A minibinder against cytidine deaminase

The starting design is a 79-residue minibinder that lays its first and third helices against a cytidine deaminase from an unclassified member of the Armatimonadota.

Target sequence: MPTSLELLELAAAASQRAYAPYSNYQVGACILTESGEIFSGANIENISYGATICAERTAIAVMRAAGNHRIRTIAVHTPDQGWPCGICLQTIAEFVIDADSTKIVVPSLNGFIERSLRELAPHLWSSDLVKKK

Starting binder sequence: GEEEERQAALQRLENIKNLVPYVIKNQKSLTKKKIKSIKDKFKSMEKKVLDLAINKGDFEGAHQEMDKFIIEFYDIVFN

Co-folded model of the target and the binder:
């Protein structure tokens, strides 16, 4: 079973495949599934930034195309050690078993920082608007 | 200090040593040729890392060799 640091190493390698000619902001992602498979992806930047596909969603697309998988850990390598955005967090949330156990890993000064999906997105999964339907 | 840096490099090497067979097992389409290439590259990197970290105290060099291997490994496995 790969460690969080090992997944982040693979995410860093994946970032070398990023298409980011406009920002030079290369991001890679590496998913460890609940059943132990590994999937990866890198961001695909567009001149119209609204059409950009983030590394996390690229990796999830590859994972989903391969089968009915659930995310145990997703490592994301960014130049500035940023956390996934709201769209990416919502996309991750679609494919987890448990938000408290699913880990999101990013680089830090001395290795990595790890947070549960619940910690990063405590309110993405419930909405009073959904209940009104 | 120096001993902490050596142990960090050696721990990273051990982590990579465990990662390689795991990824190979979970990549269904790897050919025998690609698997051999990965194993040969790992052995070459391991030898260099041990010499740099243990005999020369060159931890930056050891990490650079491990970085080079991880990129090559990724490219062989995932394209």
């Amino acid at each position: 079973m790969p460690t969080s640091l090992e997944l982040l190493e693979l995410a860093a390698a994946a970032s070398q495949r990023a298409y980011a000619p406009y920002s030079n902001y290369q991001v890679g992602a590496c998913i460890l599934t609940e059943s132990g498979e590994i999937f990866s992806g890198a961001n695909i930047e567009n001149i119209s930034y609204g059409a950009t596909i983030c590394a996390e969603r690229t990796a999830i697309a590859v994972m989903r195309a391969a089968g009915n998988h659930r995310i145990r850990t997703i490592a994301v390598h960014t130049p500035d050690q940023g956390w996934p955005c709201g769209i990416c967090l919502q996309t991750i949330a679609e494919f987890v078993i448990d938000a408290d156990s699913t880990k999101i890993v990013v680089p830090s000064l001395n290795g990595f920082i790890e947070r549960s999906l619940r910690e990063l997105a405590p309110h993405l999964w419930s909405s009073d608007l959904v209940k009104k339907k | 200090g120096e001993e902490e840096e050596r142990q960090a490099a050696l721990q990273r090497l051990e982590n990579i040593k465990n990662l390689v067979p795991y990824v190979i097992k979970n990549q269904k389409s790897l050919t025998k040729k690609k698997i051999k290439s990965i194993k040969d590259k790992f052995k070459s990197m391991e030898k260099k890392v041990l010499d740099l970290a243990i005999n020369k105290g060159d931890f930056e060099g050891a990490h650079q060799e491990m970085d080079k291997f991880i990129i090559e490994f990724y490219d062989i496995v995932f394209n």

On binder helix 1, Arg12 forms a salt bridge with the target's Glu9, while Asn15, Leu19 and Tyr22 lie against the target's N-terminal region. On binder helix 3, Phe73, Tyr74 and Phe78 cover a helix and neighbouring strand of the target, with Tyr74 hydrogen-bonded to target Ser40, and Asp75 pairs with target Arg17. All structures and outcomes here are computed predictions, untested by experiment. Each step makes replacements in the running best, initially this design.

1. N26E and F78R are made together. Binder Asn26 grazes the target's Gly36 and Glu37, and Phe78 rests on target Ile38. Under this variant, interaction with the target is predicted to be strongly disfavoured, and no reliable pose emerges. An acid near Glu37 or a charge against Ile38 could be costly, but the two effects cannot be separated.

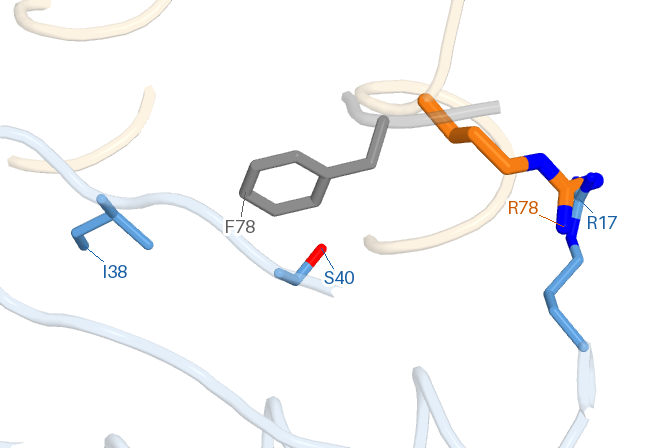
F78R, overlaid on the earlier pose, near target Arg17, Ile38 and Ser40; in all close-ups the old side chain is gray, the new one orange and the target's residues blue. Only one of the repeated predictions is pictured each time, with dashes for its possible hydrogen bonds; some don't hold up in repeat predictions, and the text doesn't count them.

2. Y22R replaces a tyrosine that contacts the target's Met1, Pro2, Leu32, Gly36 and Ile38 and hydrogen-bonds to the Gly36 backbone. With Y22R in place, the target is predicted to be engaged far worse than by the running best. The binder finds no dependable placement, probably because a flexible, charged side chain cannot cover this largely nonpolar patch as the ring does.

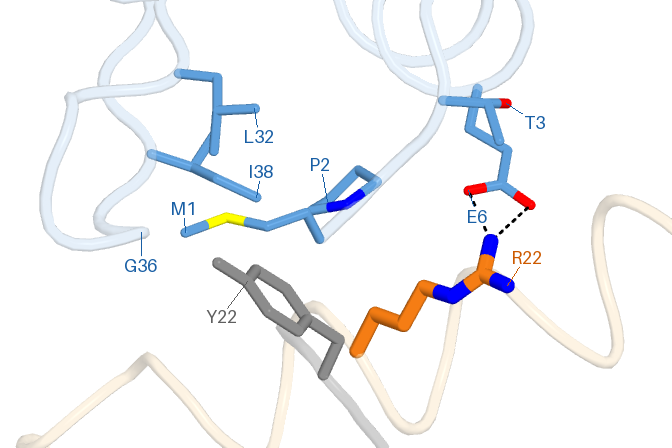
Y22R with target Met1, Pro2, Leu32, Gly36 and Ile38.

3. L19H changes a leucine lying against the target's Pro2, Glu6 and Leu10. Following L19H, the binder is expected to bind much less tightly. Its position is left uncertain, and the polar imidazole is likely a poor partner for proline and leucine.

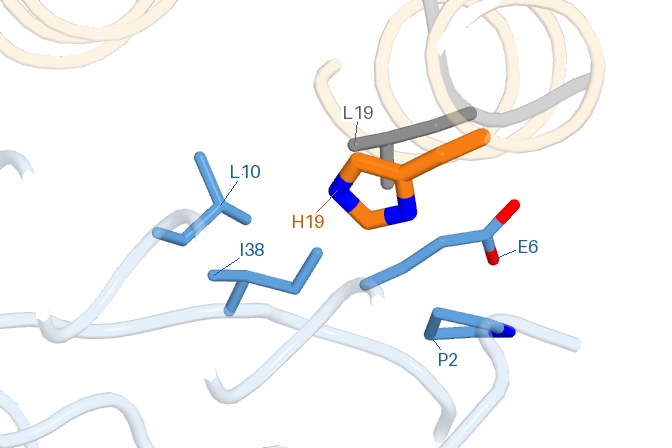
L19H with target Pro2, Glu6, Leu10 and Ile38.

4. L19Q and F78Y alter that same leucine and the phenylalanine on target Ile38. Computed scoring places the pair far below the running best, without a trustworthy pose. Given step 3, a polar group at binder position 19 is a plausible cause, although the added tyrosine hydroxyl may contribute.

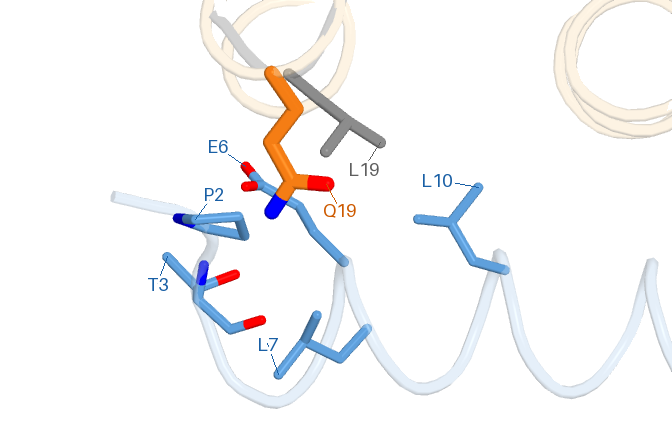
L19Q, overlaid on the earlier pose, with target Pro2, Glu6 and Leu10.

5. L19N and Y22K replace the two binder residues that share target Pro2. Once both are made, the binder is predicted to grip far more loosely than the running best does. No convincing complex forms, which fits the loss of nonpolar packing at both positions. The starting design remains the running best.

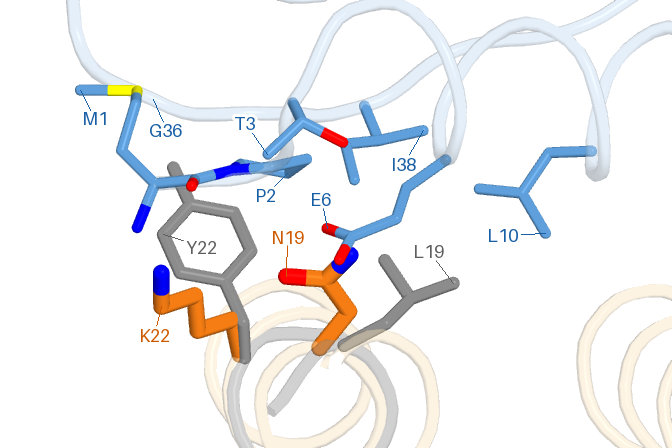
Y22K and L19N, overlaid on the earlier pose, with target Pro2, Glu6, Leu10, Gly36 and Ile38.

6. I71L changes a helix 3 isoleucine that only brushes the target's Ala13. Under the I71L variant, interaction is predicted to be favoured. Leucine settles against target Ala13, Gln16 and Arg17. It branches one carbon farther from the backbone, which probably helps it reach the carbon stems of the two long side chains. I71L is carried forward.

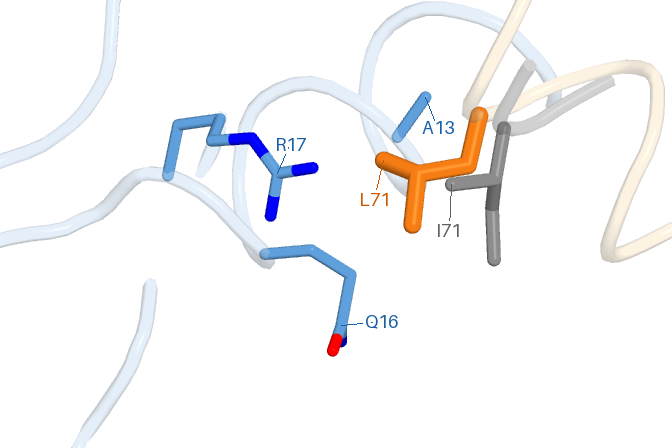
I71L with target Ala13, Gln16 and Arg17.

7. L19H is made again, now alongside Leu71, removing the leucine from target Pro2, Glu6 and Leu10. With L19H in place, modelled engagement is far worse than for the running best. The pose is again unresolved, so the gain on helix 3 apparently cannot offset this loss on helix 1.

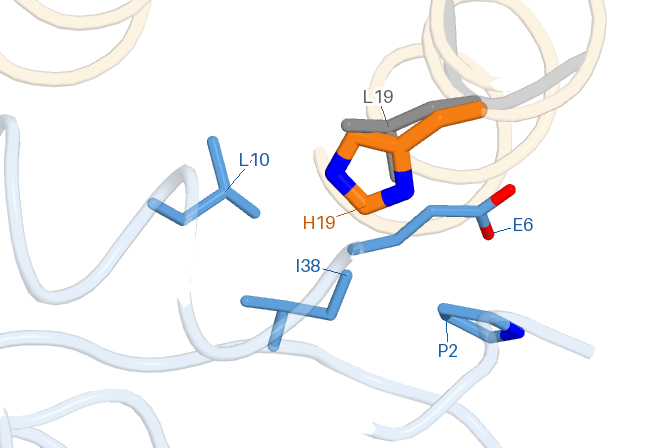
L19H, overlaid on the earlier pose, with target Pro2, Glu6, Leu10 and Ile38.

8. F73M and F78I replace the rings resting on target Leu10 and Ile38, respectively. Following these replacements, the binder is predicted to bind less tightly. Met73 only skims Leu10, Ile78 keeps no lasting contact, and binder Tyr74 loses its hydrogen bond to target Ser40. Thinner packing is a likely reason, though neither replacement can be singled out here.

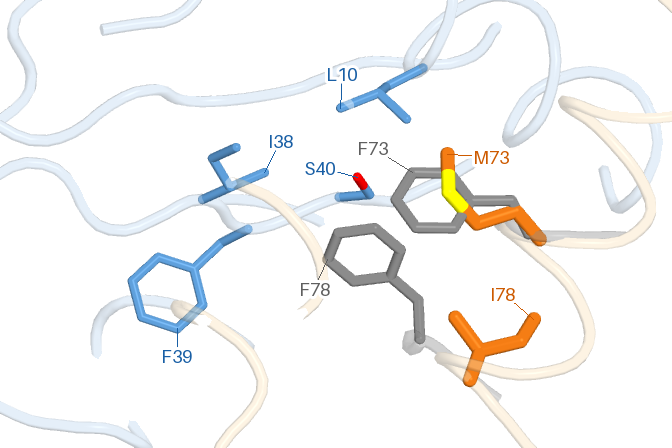
F78I and F73M with target Leu10, Ile38, Phe39 and Ser40.

9. Y22R is made in the Leu71 design, where the tyrosine covers target Met1, Pro2 and Ile38 and bonds to the Gly36 backbone. Computed scoring of Y22R places it far below the running best. Arginine stays on Pro2 and forms a salt bridge with target Glu6, while binder Val23 and Asn26 take up Ile38 and Gly36. However, binder Asn15 leaves Glu6 and Leu19 leaves Pro2. The new ion pair seems poor compensation for the ring's broad fit.

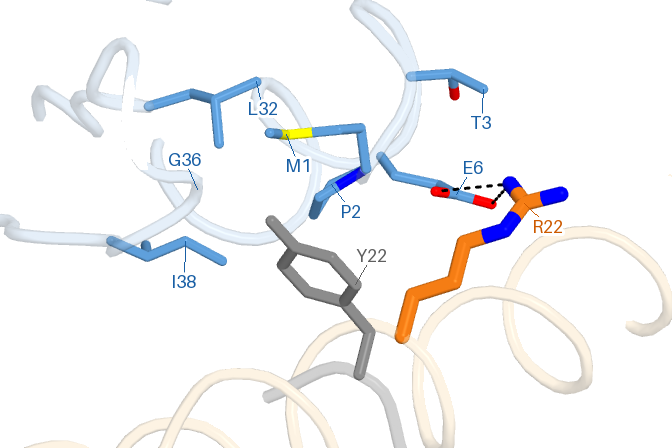
Y22R with target Met1, Pro2, Glu6, Gly36 and Ile38.

10. I70M changes an isoleucine in marginal contact with the target's Glu9 and Ala13. Once I70M is made, the binder is expected to grip more tightly than the running best does. Methionine lies against target Glu9 and Leu10, and binder Arg12 now packs against Glu9 too, although Leu71 leaves target Ala13. The longer, unbranched chain probably follows the surface better. I70M is kept.

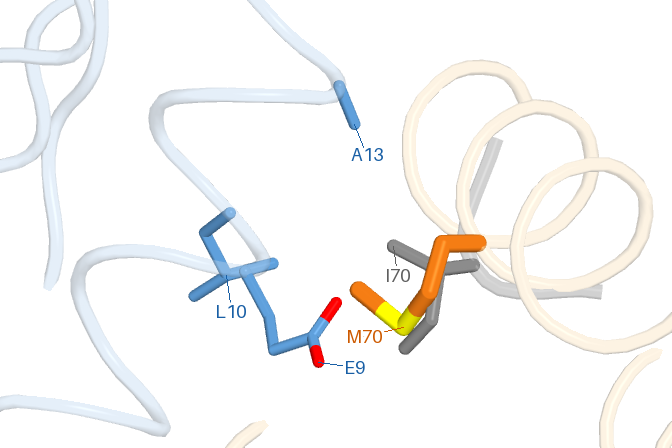
I70M with target Glu9, Leu10 and Ala13.

11. M70F replaces this methionine on target Glu9 and Leu10. Under the M70F variant, interaction is predicted to be disfavoured. The ring keeps both partners, but binder Arg12, Leu19 and Tyr22 lose packing on target Glu9, Leu10 and Ile38, respectively, and binder Asp67 comes close to the like-charged Glu9. Despite new contacts with target Glu6 and Ala13, the rigid ring appears to unsettle its surroundings.

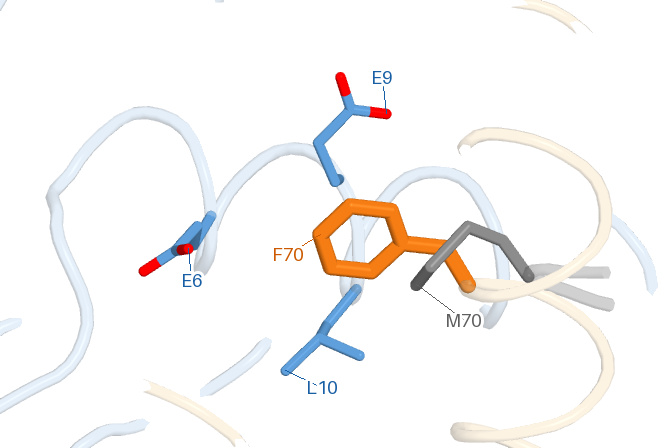
M70F with target Glu6, Glu9 and Leu10.

12. N15E changes an asparagine resting on the target's Glu6. With N15E in place, the target is predicted to be engaged about as well as by the running best. Glutamate hydrogen-bonds to target Thr3 and lies against Leu5 and Glu6, but repulsion from Glu6 may cancel these gains. The replacement is not kept.

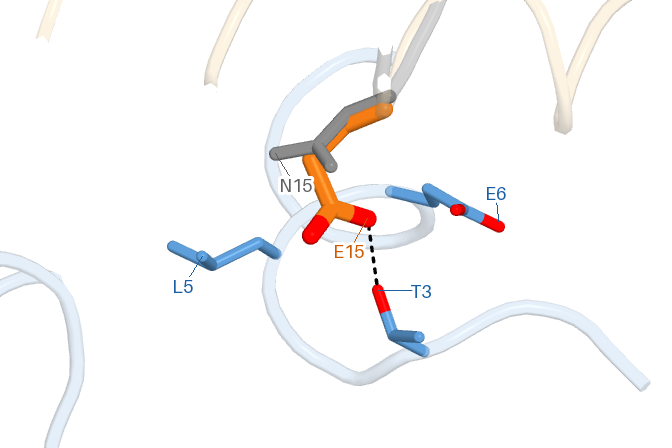
N15E with target Thr3, Leu5 and Glu6.

13. F73Y adds a hydroxyl to the ring on target Leu10. Following F73Y, the binder is expected to bind less tightly. Tyrosine still meets Leu10, so the contacts do not explain the decline; the hydroxyl may be awkward to accommodate.

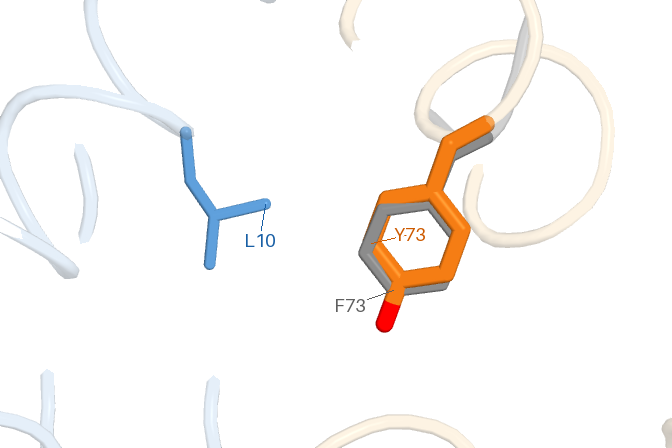
F73Y with target Leu10.

14. F78T replaces the ring on target Ile38. Computed scoring of F78T places it roughly level with the running best. Threonine makes no persistent contact, while binder Tyr74 loses its bond to target Ser40 and gains packing on Arg17. That exchange may soften the loss of the ring, but Phe78 stays.

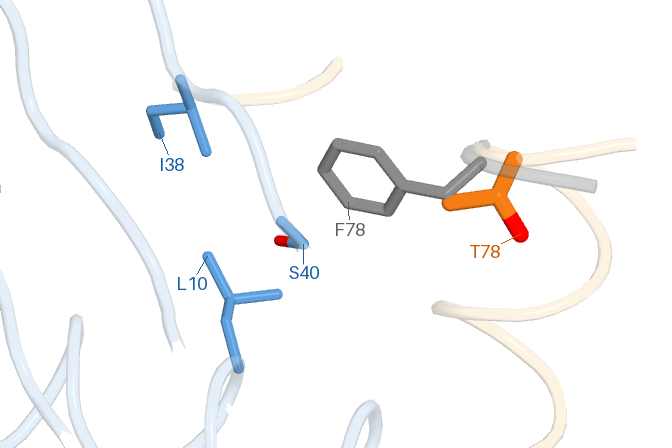
F78T with target Leu10, Ile38 and Ser40.

15. D75Q neutralises the aspartate paired with the target's Arg17. Once D75Q is made, the binder is predicted to grip far more loosely than the running best does. Glutamine scarcely reaches Arg17. Binder Leu71 shifts from Arg17 to target Ala13, and Tyr74 moves against Arg17. The size of the loss suggests that the salt bridge anchors this side of the interface.

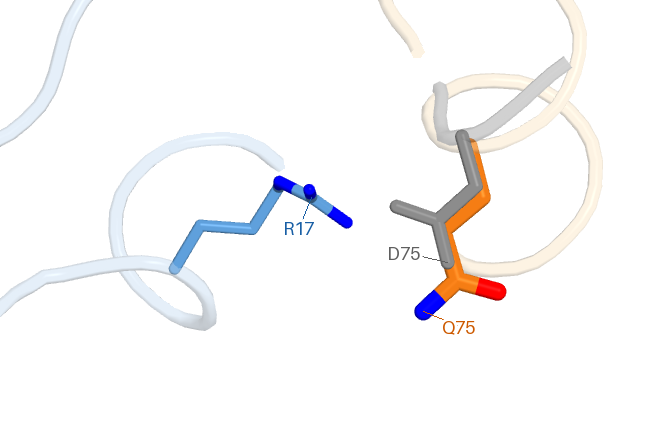
D75Q with target Arg17.

16. F78I, this time alone, replaces the phenylalanine on target Ile38. Under the F78I variant, interaction is predicted to be disfavoured. Isoleucine loses Ile38 and merely grazes target Ser40. Threonine also loses Ile38 and is tolerated, so the contacts do not account for the difference.

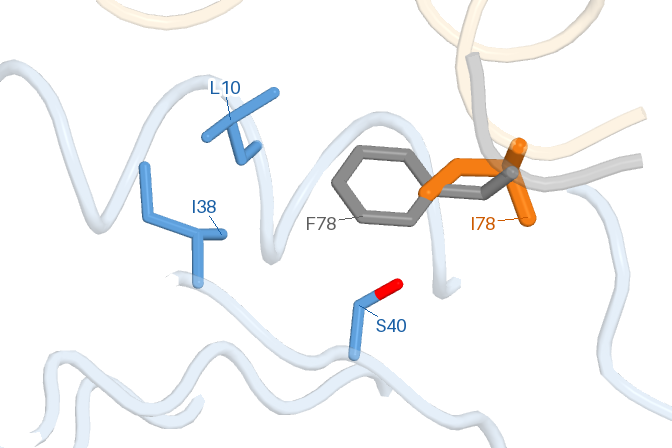
F78I with target Leu10, Ile38 and Ser40.

17. N15R and N26D change two asparagines, the first against target Glu6 and the second just touching target Gly36. With both in place, the target is predicted to be engaged better than by the running best. Arg15 lies along target Leu5 and Glu6 and forms a salt bridge with Glu9. Asp26 meets target Glu37 and hydrogen-bonds to the Ile38 backbone, while binder Tyr74 gains packing on target Arg17. Either new polar link could help, and both replacements are kept without separate credit.

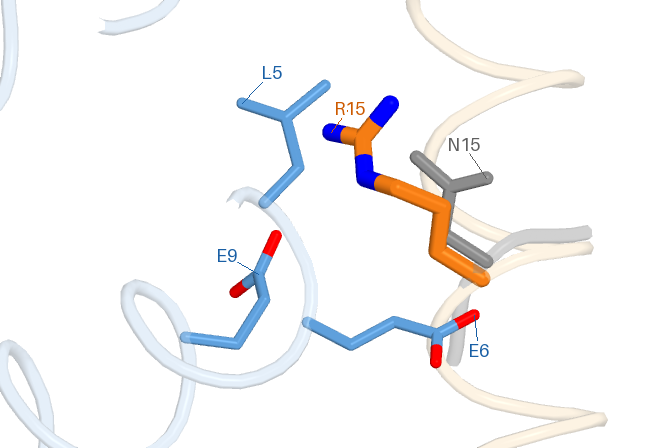
N15R with target Leu5, Glu6 and Glu9.

The best design overall carries N15R, N26D, I70M and I71L. It has a confidently modelled interface and is predicted to bind far better than the start.

Final binder sequence: GEEEERQAALQRLERIKNLVPYVIKDQKSLTKKKIKSIKDKFKSMEKKVLDLAINKGDFEGAHQEMDKFMLEFYDIVFN

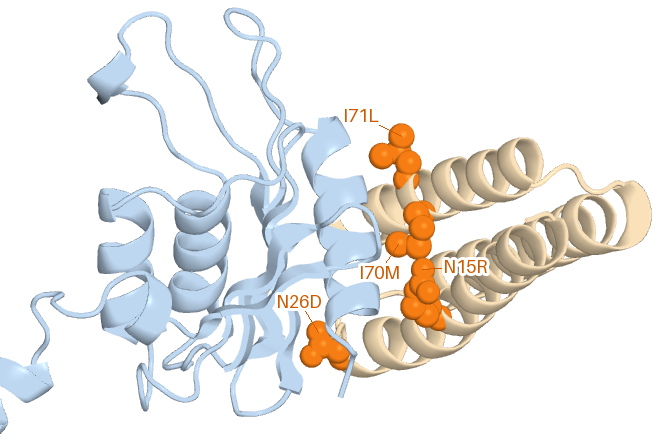
The whole final complex, with the target pale blue, the binder pale orange and the side chains that differ from the start as orange spheres.

The predictions favour a nonpolar centre flanked by complementary charges. Binder Leu19 covers target Glu6 and Leu10, and Tyr22 covers target Met1, Pro2 and Ile38 while bonding to the Gly36 backbone. Along the target helix, flexible methionine suits binder position 70 and leucine suits 71, while Tyr74 spans target Ala13, Ala14, Arg17 and Ser40. Phenylalanine is the best residue tried at binder position 73, although it makes no clear contact in the final model. Position 78 tolerates threonine as well as phenylalanine.

At the edges, the models favour an acid at binder position 75 for target Arg17. The best design also offers Arg12 and Arg15 to target Glu9, and binder Asp26 and Gln27 hydrogen-bond to the target's Ile38 backbone. The predictions argue most strongly against polar replacements for binder Leu19, basic replacements for Tyr22 and loss of the charge at 75, and less strongly against phenylalanine at 70, tyrosine at 73 and isoleucine at 78.